# Redesigning a Minibinder Against a TfoX N-Terminal Domain

The binder covers a greasy, partly aromatic surface on its target, the TfoX N-terminal domain-containing protein from Rhodobacterales. F27, F68 and Y70 supply aromatic rings, L26, I44, P71 and L82 add further nonpolar surface, and the lysines K51, K72, K114 and K121 bring positive charge.

The target sequence is: MPASPELIAHARDLFADIGEITVGGLFGGSALYVEGDVMFACIIAGTIYMKSDGTTQADFINAGSAPFTYPKANGETIVASLMSLPESASDDPDEARDWARLSYAPALKATEKKRIAKARKAAQKAAKS

The starting design, a minibinder of 86 residues, is: SYSEKDLKEARKLVRAFRKALRENLPEKEVKKLVGRLMDLIEKVLDGDVEEFEDLEDELKESFEDVFKELRDVFEKVIERYPGIYQ

This is the structural model for those sequences.
Amino acid sequence: MPASPELIAHARDLFADIGEITVGGLFGGSALYVEGDVMFACIIAGTIYMKSDGTTQADFINAGSAPFTYPKANGETIVASLMSLPESASDDPDEARDWARLSYAPALKATEKKRIAKARKAAQKAAKS
Amino acid sequence: SYSEKDLKEARKLVRAFRKALRENLPEKEVKKLVGRLMDLIEKVLDGDVEEFEDLEDELKESFEDVFKELRDVFEKVIERYPGIYQ
């Protein structure tokens, strides 16, 4: 099941002024998009995660955030590109929106790579048919 | 990319997850199965999964019914066992 309706509504309110937010499926959770396909945040197992990369990870760590992790047969995988929303932001929309604005550039960069990869796959598939 | 061995593992995992849901196995046991699932997915996608959010789309686009089935049963598993991702 994706995130609860209550948590999705909370996240929409928390990030309300950053643009039109749409919600989609994610493997075990819910993705939050702006501009149709730019995933700036997601909700997994009751936690809001913000899109991150090497340019923003230190900011999240300094604020007490942790990366999303999932189990492997031996140990776990750390998903550094998804950093938890700092606890201080959970009831502070101004802070939360600052984090969302910080996450936009990493999110857009990942989205642009995804768009290129999809275009290449579509071209390859068309050439085979 | 994936082999017949990978497809066999996928089928075993579908059966194991269905049994876990049917018998309400302890979370610890289910977490081990999830770990094996994630190992399989990473191998099948050949390291192309740079972003966690791409997993769902890649599995939906698979030609093999068993991977679609795995995605579907895993969604039920996460619903029953939300602590898996803790």

In this design, F52 and Y85 meet much of the greasy surface, while D39, E42, E51, E53, D54, D57 and E58 pair with lysines. Every structure and every verdict on binding below was computed from predicted models; nothing was measured, so whether any design truly binds is unknown. Each mutant was built from the best design so far, which was replaced only when a mutant was predicted to bind better.

## Mutant 1: M38F/E50F/R71E

The first mutant changed three binder residues of the starting design. M38, in helix 2, touched the target's F27 and Y70; R71, in helix 4, lay against F27; E50, in a loop, had no steady contact.

The mutant was predicted to weaken binding, so the starting design stayed in place. The binder settled in a different pose, where F38 met the target's F68 and Y70 and E71 still reached F27. F50 found no partner, and an extra greasy side chain left without one probably brought little benefit.

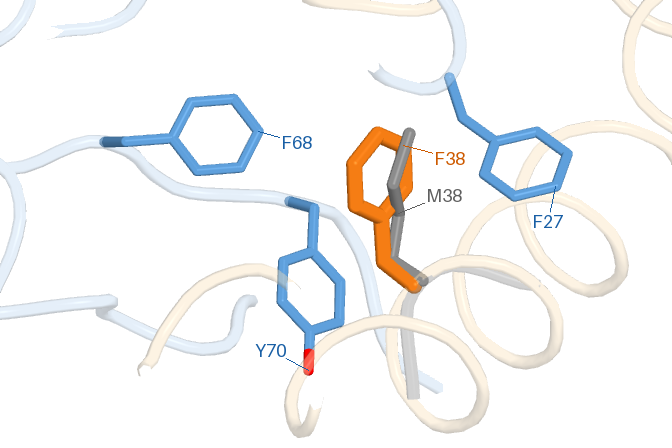
Close-up of M38F, with the old binder laid onto the new pose: old side chain gray, new one orange, and target residues F27, F68 and Y70 blue. Dashes in these pictures mark polar contacts in a single prediction; the text goes by what most predictions agree on, which may be fewer bonds.

## Mutant 2: V34T/E53L/L55M/F74W

Here V34 had packed against the target's P71, while L55 and F74 both lay on F27. E53, in helix 3, touched M39 and formed a salt bridge with the target's K51.

These changes together were predicted to be strongly deleterious, and the starting design was kept. The model reached no trustworthy arrangement, so there are no new contacts to read. One likely contributor is E53L, since leucine has no charge to offer K51.

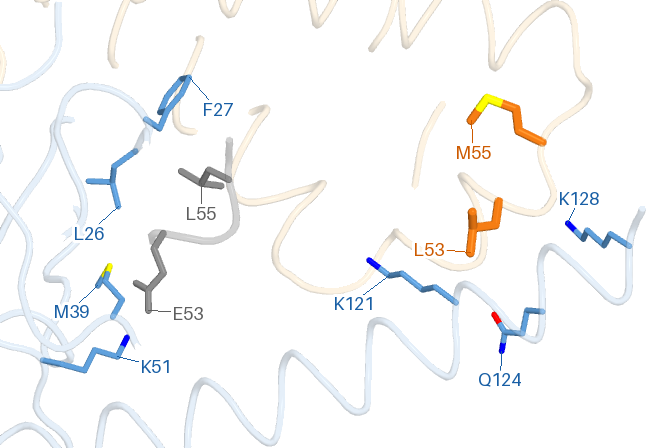
Close-up of E53L and L55M, with the variant laid onto the earlier design's pose, near target residues L26, F27, M39 and K51.

## Mutant 3: E42G/L59F/E79V

The binder's E42, in helix 2, made a hydrogen bond to the target's Y70 and both packed against and paired with K72. L59 sat on F27, and E79 rested on M1.

Binding was predicted to weaken greatly, leaving the starting design as the best. F59 kept its place on F27, but G42 and V79 had no steady contact. The neighboring D39 also lost its salt bridge with K72. Glycine has no side chain with which to replace glutamate's charge, which probably hurt.

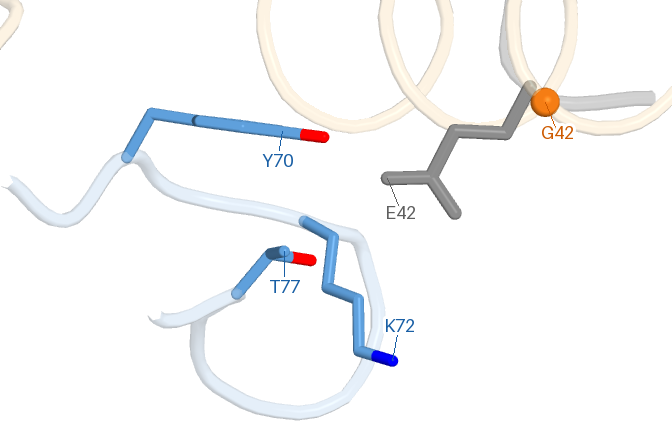
Close-up of E42G, with target residues Y70, K72 and T77.

## Mutant 4: I41Y/F52L/R71I

Two of these binder residues, I41 and R71, packed on the target's F27. The third, F52 in helix 3, lay among L26, F68, Y70 and L82.

The predicted loss of binding was large, and the starting design carried on. With no reliable pose, the contacts cannot say which change mattered. F52L does give up an aromatic ring that had faced F68 and Y70, a plausible part of the cost.

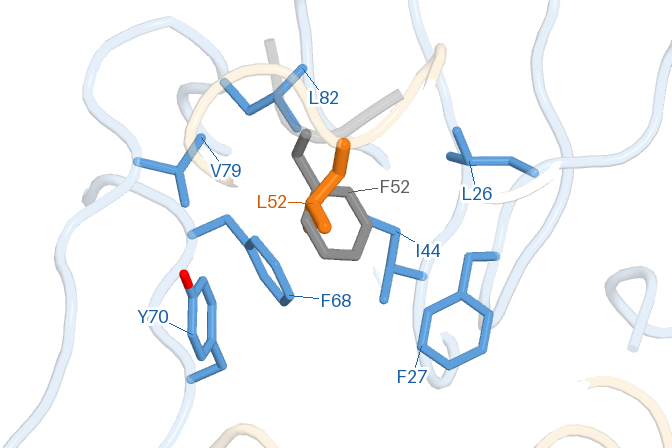
Close-up of F52L, with target residues L26, F27, I44, F68, Y70, V79 and L82.

## Mutant 5: D39E/F52A/Y85F

D39 formed a salt bridge with the target's K72, and F52 filled the same greasy patch as before. Y85, in the C-terminal loop, packed on G28, I44, A45, F68 and Y70 and made a hydrogen bond to the backbone of F27.

This mutant was predicted to be deleterious, and the starting design remained the reference. E39 now bonded to the backbone of A73, and A52 kept only L26. F85 held most of its packing and added P71, but without a hydroxyl it lost the bond to F27. The small alanine at 52 probably left greasy surface uncovered.

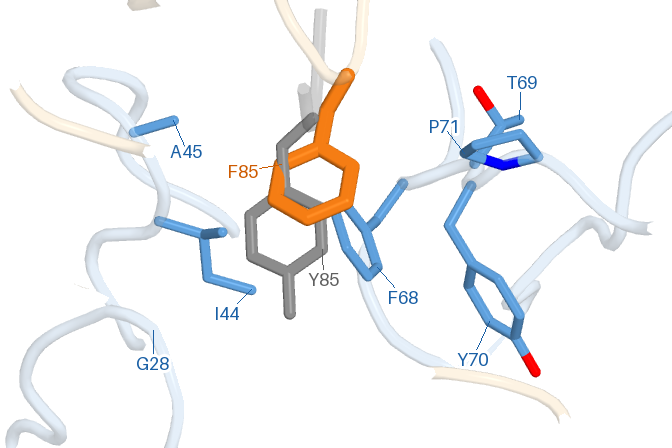
Close-up of Y85F, with target residues G28, I44, A45, F68, T69, Y70 and P71.

## Mutant 6: M38L/I41F/E53D/E58N

M38 and I41 both touched the target's F27, M38 reaching Y70 as well. E53 paired with K51 and packed on M39, and E58 formed a salt bridge with K121.

Binding was predicted to be far weaker, and the starting design was retained. The model gave no dependable pose. E58N removes a negative charge that had faced a lysine, which may have contributed, though four changes came together.

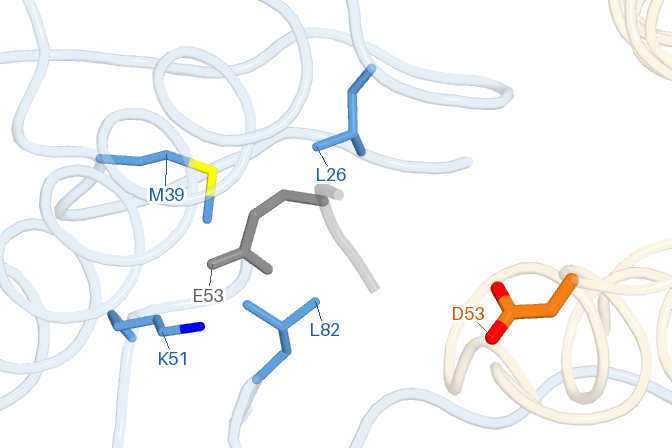
Close-up of E53D, with the variant laid onto the earlier design's pose, near target residues L26, M39, K51 and L82.

## Mutant 7: L55V/E58S/R71E/Q86N

The binder's L55 and R71 lay on the target's F27, E58 paired with K121, and Q86 made only slight contact with T69.

The combination was predicted to be strongly deleterious; the starting design still stood. The binder shifted, leaving V55 with just a light touch on K121 and S58 and N86 with nothing steady, while E71 stayed on F27. New contacts appeared elsewhere, including a hydrogen bond from D39 to Y70, but did not rescue the prediction. Serine's lack of charge probably cost the pairing with K121.

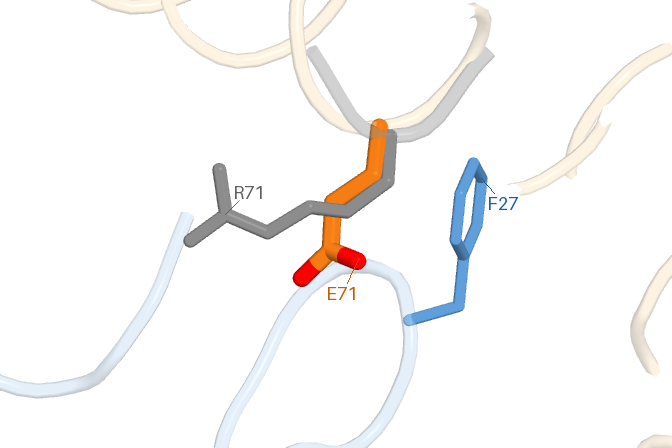
Close-up of R71E beside target residue F27, with the old binder laid onto the new pose.

## Mutant 8: F52Y/E53D/R71E/I78L

F52 again covered L26, F68, Y70 and L82 of the target, and E53 held K51 and M39. R71 packed on F27, while I78, in helix 4, only grazed G28.

A large loss of binding was predicted, and the starting design was kept. In a shifted pose, Y52 had no steady contact and D53 only brushed K118. E71 remained on F27, and L78 packed on G28. Tyrosine keeps the ring but adds a polar hydroxyl, which may suit this greasy patch poorly.

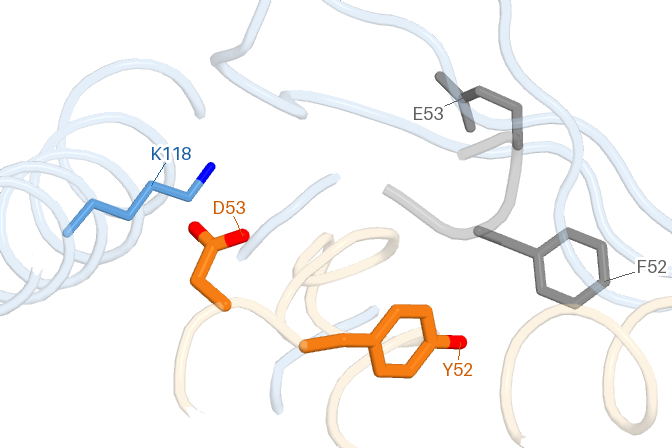
Close-up of F52Y and E53D beside target residue K118, with the old binder laid onto the new pose.

## Mutant 9: F52M/R71S/Y85E

This mutant altered the binder's two broadest greasy contacts, F52 and Y85, along with R71, which sat on the target's F27.

It was predicted to bind far more weakly, so the starting design stayed the best. No confident arrangement emerged. Y85E places a charge where tyrosine had packed against I44, F68 and Y70, a probable mismatch, but its share of the loss cannot be separated from that of F52M.

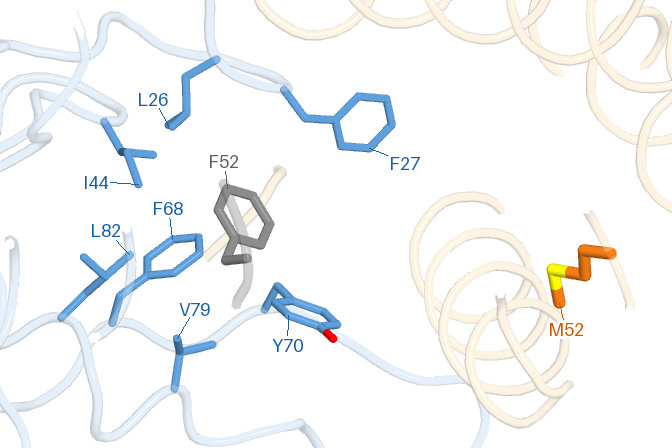
Close-up of F52M, with the variant laid onto the earlier design's pose, near target residues L26, F27, I44, F68, Y70, V79 and L82.

## Mutant 10: D39E/L55Y/E58N

D39 and E58 formed salt bridges with the target's K72 and K121, respectively, while L55 packed on F27.

Binding was predicted to weaken, and the starting design was not replaced. Y55 stayed on F27, but E39 only grazed K72 and A73, and N58 only grazed K121. Asparagine carries no charge, a likely reason for the weaker hold on K121. V49 and E50 gained contacts with T77 and A80, evidently without making up the difference.

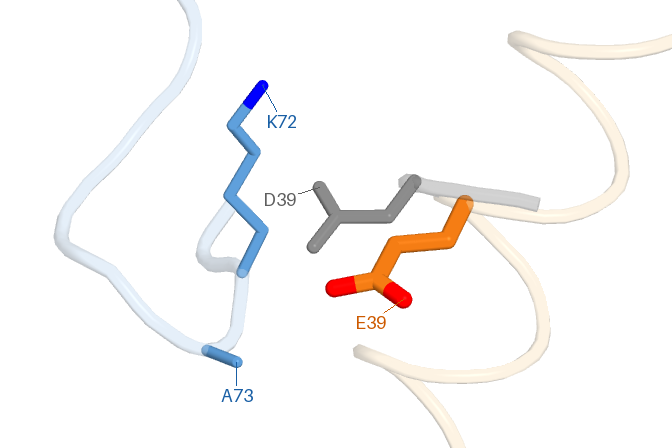
Close-up of D39E, with target residues K72 and A73.

## Mutant 11: K31R/M38A/D39E/E51M

K31 lightly touched the target's P71, M38 packed on F27 and Y70, and D39 paired with K72. E51, in a loop, formed a salt bridge with K51, bonded to S81 and packed on A110.

The predicted effect was strongly deleterious, and the starting design persisted. The pose could not be trusted. M38A leaves little side chain to cover F27 and Y70, which plausibly hurt, but the other changes may have done so too.

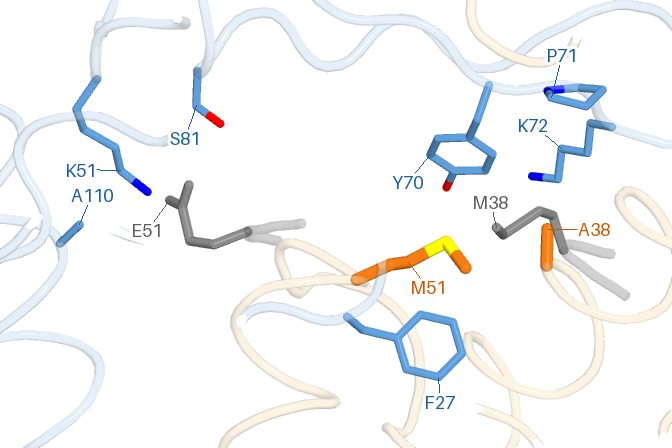
Close-up of M38A and E51M, with target residues F27, K51, Y70, P71, K72, S81 and A110.

## Mutant 12: G35S/E79D/Y85A

G35 joined the target's A73 backbone to backbone, E79 rested on M1, and Y85 made its wide greasy contact and its bond to F27.

Binding was predicted to fall sharply, and the starting design remained in use. Again the model was not confident of any pose. Y85A strips away a large aromatic side chain, probably exposing much of what it had covered.

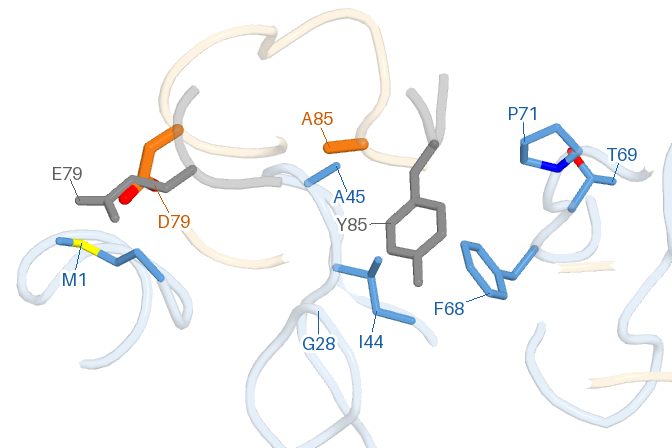
Close-up of Y85A and E79D, with the variant laid onto the earlier design's pose, near target residues M1, G28, I44, A45, F68, T69 and P71.

## Mutant 13: M38F/E51N/E61D/F67Y

M38 touched the target's F27 and Y70, and E51 held K51, S81 and A110. E61, in helix 3, and F67, in helix 4, had no steady contact.

This mutant was predicted to strengthen binding and became the best design so far. F38 packed on Y70, N51 bonded to K51, D61 formed a salt bridge with K121, and Y67 lay on F27. V49 also gained a backbone hydrogen bond to Y70. There were losses as well, including D39's pairing with K72. The new pairing of D61 with a lysine probably helped, but the four changes were not separated.

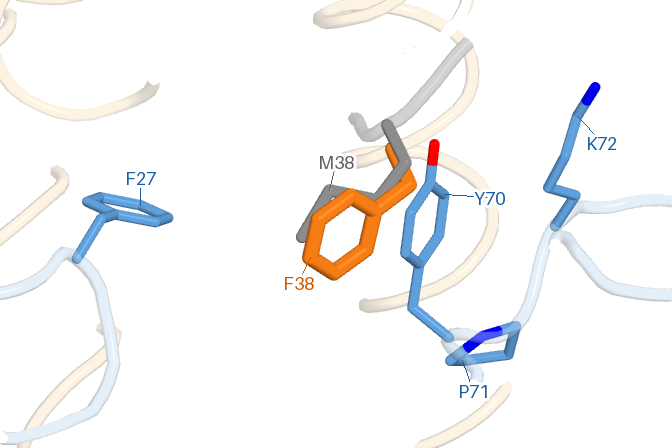
Close-up of M38F, with target residues F27, Y70, P71 and K72.

## Mutant 14: D48V/S62K/R71E

Built on the design carrying F38, N51, D61 and Y67, this mutant changed D48, a loop residue that just grazed the target's Y70, S62, which touched nothing steadily, and R71, which lay on F27.

Binding was predicted to strengthen again, and all three changes were carried forward. V48 packed on T77, K62 remained without contact, and E71 only skimmed F27. E53 gained a backbone hydrogen bond to K114, while E56 lost its bond to F27. Valine's nonpolar side chain may suit T77 better than a charged aspartate did.

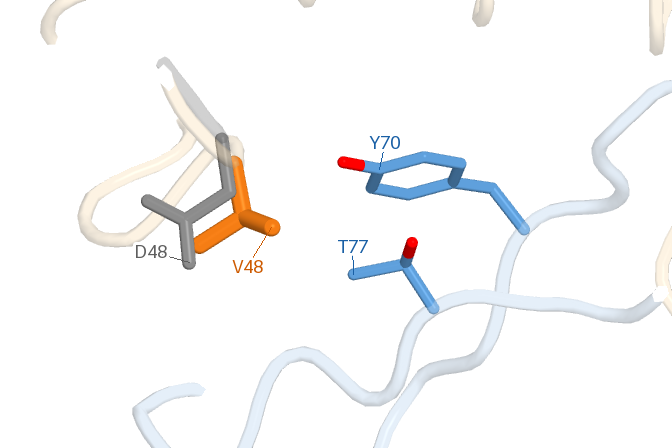
Close-up of D48V, with target residues Y70 and T77.

## Mutant 15: V34L/D39N/Y67M/F74L

In the new best design, V34 packed on the target's P71, and D39 bonded to the backbone of A73. Y67 lay on F27, and F74 covered F27 and G28.

The mutant was predicted to be strongly deleterious, so the previous design stood. The model found no confident pose. Y67M and F74L both remove aromatic rings beside F27, a likely but unproven source of the loss.

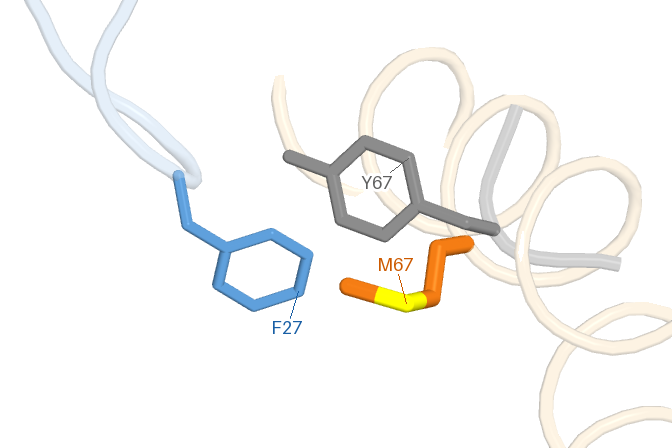
Close-up of Y67M beside target residue F27, with the variant laid onto the earlier design's pose.

## Mutant 16: V34L/F38W/V48L/D54H

V34 packed on the target's P71, F38 on Y70 and V48 on T77, while D54 made slight contact with K114.

Binding was predicted to weaken greatly, and the best design was unchanged. In a different pose, W38 spread over F27, I44, F68 and Y70, yet L34 barely met P71, L48 left T77 for a faint touch on L26 and F68, and H54 lost K114. The bulkier side chains may have forced the shift; more contact at one position did not mean a better complex.

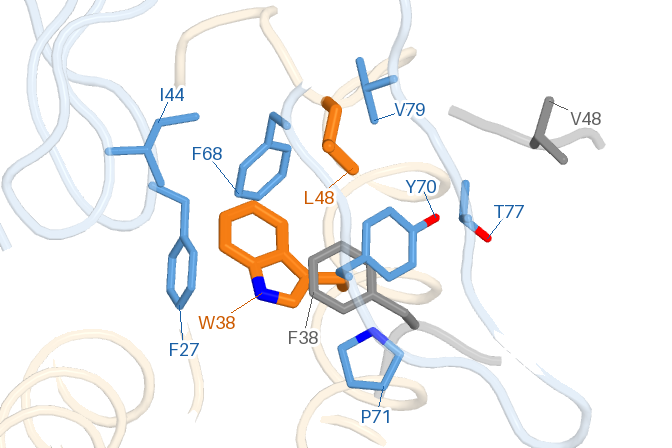
Close-up of F38W and V48L, with target residues F27, I44, F68, Y70, P71, T77 and V79.

## The Final Design

The overall best was mutant 14, which differs from the start by M38F/D48V/E51N/E61D/S62K/F67Y/R71E and is predicted to bind far more strongly.

The final sequence is: SYSEKDLKEARKLVRAFRKALRENLPEKEVKKLVGRLFDLIEKVLDGVVENFEDLEDELKDKFEDVYKELEDVFEKVIERYPGIYQ

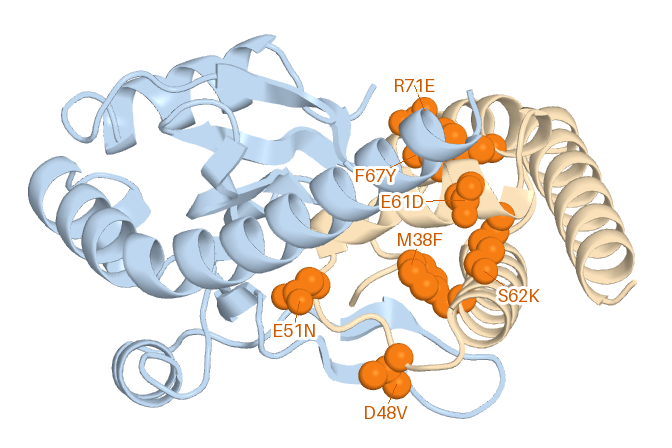
The whole final complex, with the target pale blue, the binder pale orange, and the side chains that differ from the start shown as orange spheres.

## What This Target Wants From a Binder

The predictions favor a greasy, aromatic core. Phenylalanine at 52 covers L26, I44, F68, Y70 and L82, and every mutant that replaced it, with leucine, alanine, tyrosine or methionine, was predicted to be worse. Tyrosine at 85 covers the nearby surface, and phenylalanine, glutamate and alanine there all came with losses. Leucine at 55 and aromatic residues at 67 and 74 suit F27. None of these positions was tested alone.

Acidic side chains answer the lysines: E42 for K72, E53 for K51 and D61 for K121. Replacing E42 with glycine, or E53 with leucine or even the shorter aspartate, accompanied large predicted losses. D39 is best kept, though its final contact is with A73.

At the edges, fit seems to matter. Valine at 34 and 48 meets P71 and T77, and mutants with leucine at either position fared much worse. Phenylalanine at 38 depends on context: it appeared in one weaker mutant and in the final design, while tryptophan came with a large loss. Glutamate at 71 was likewise found in both weaker and stronger mutants, so it earns no credit by itself.

What to avoid, then, is trimming the aromatic core, placing charge within it, removing acids that face lysines, or adding bulk merely to gain contacts. Because the changes were made in groups, these remain leanings of the predictions, not proven rules.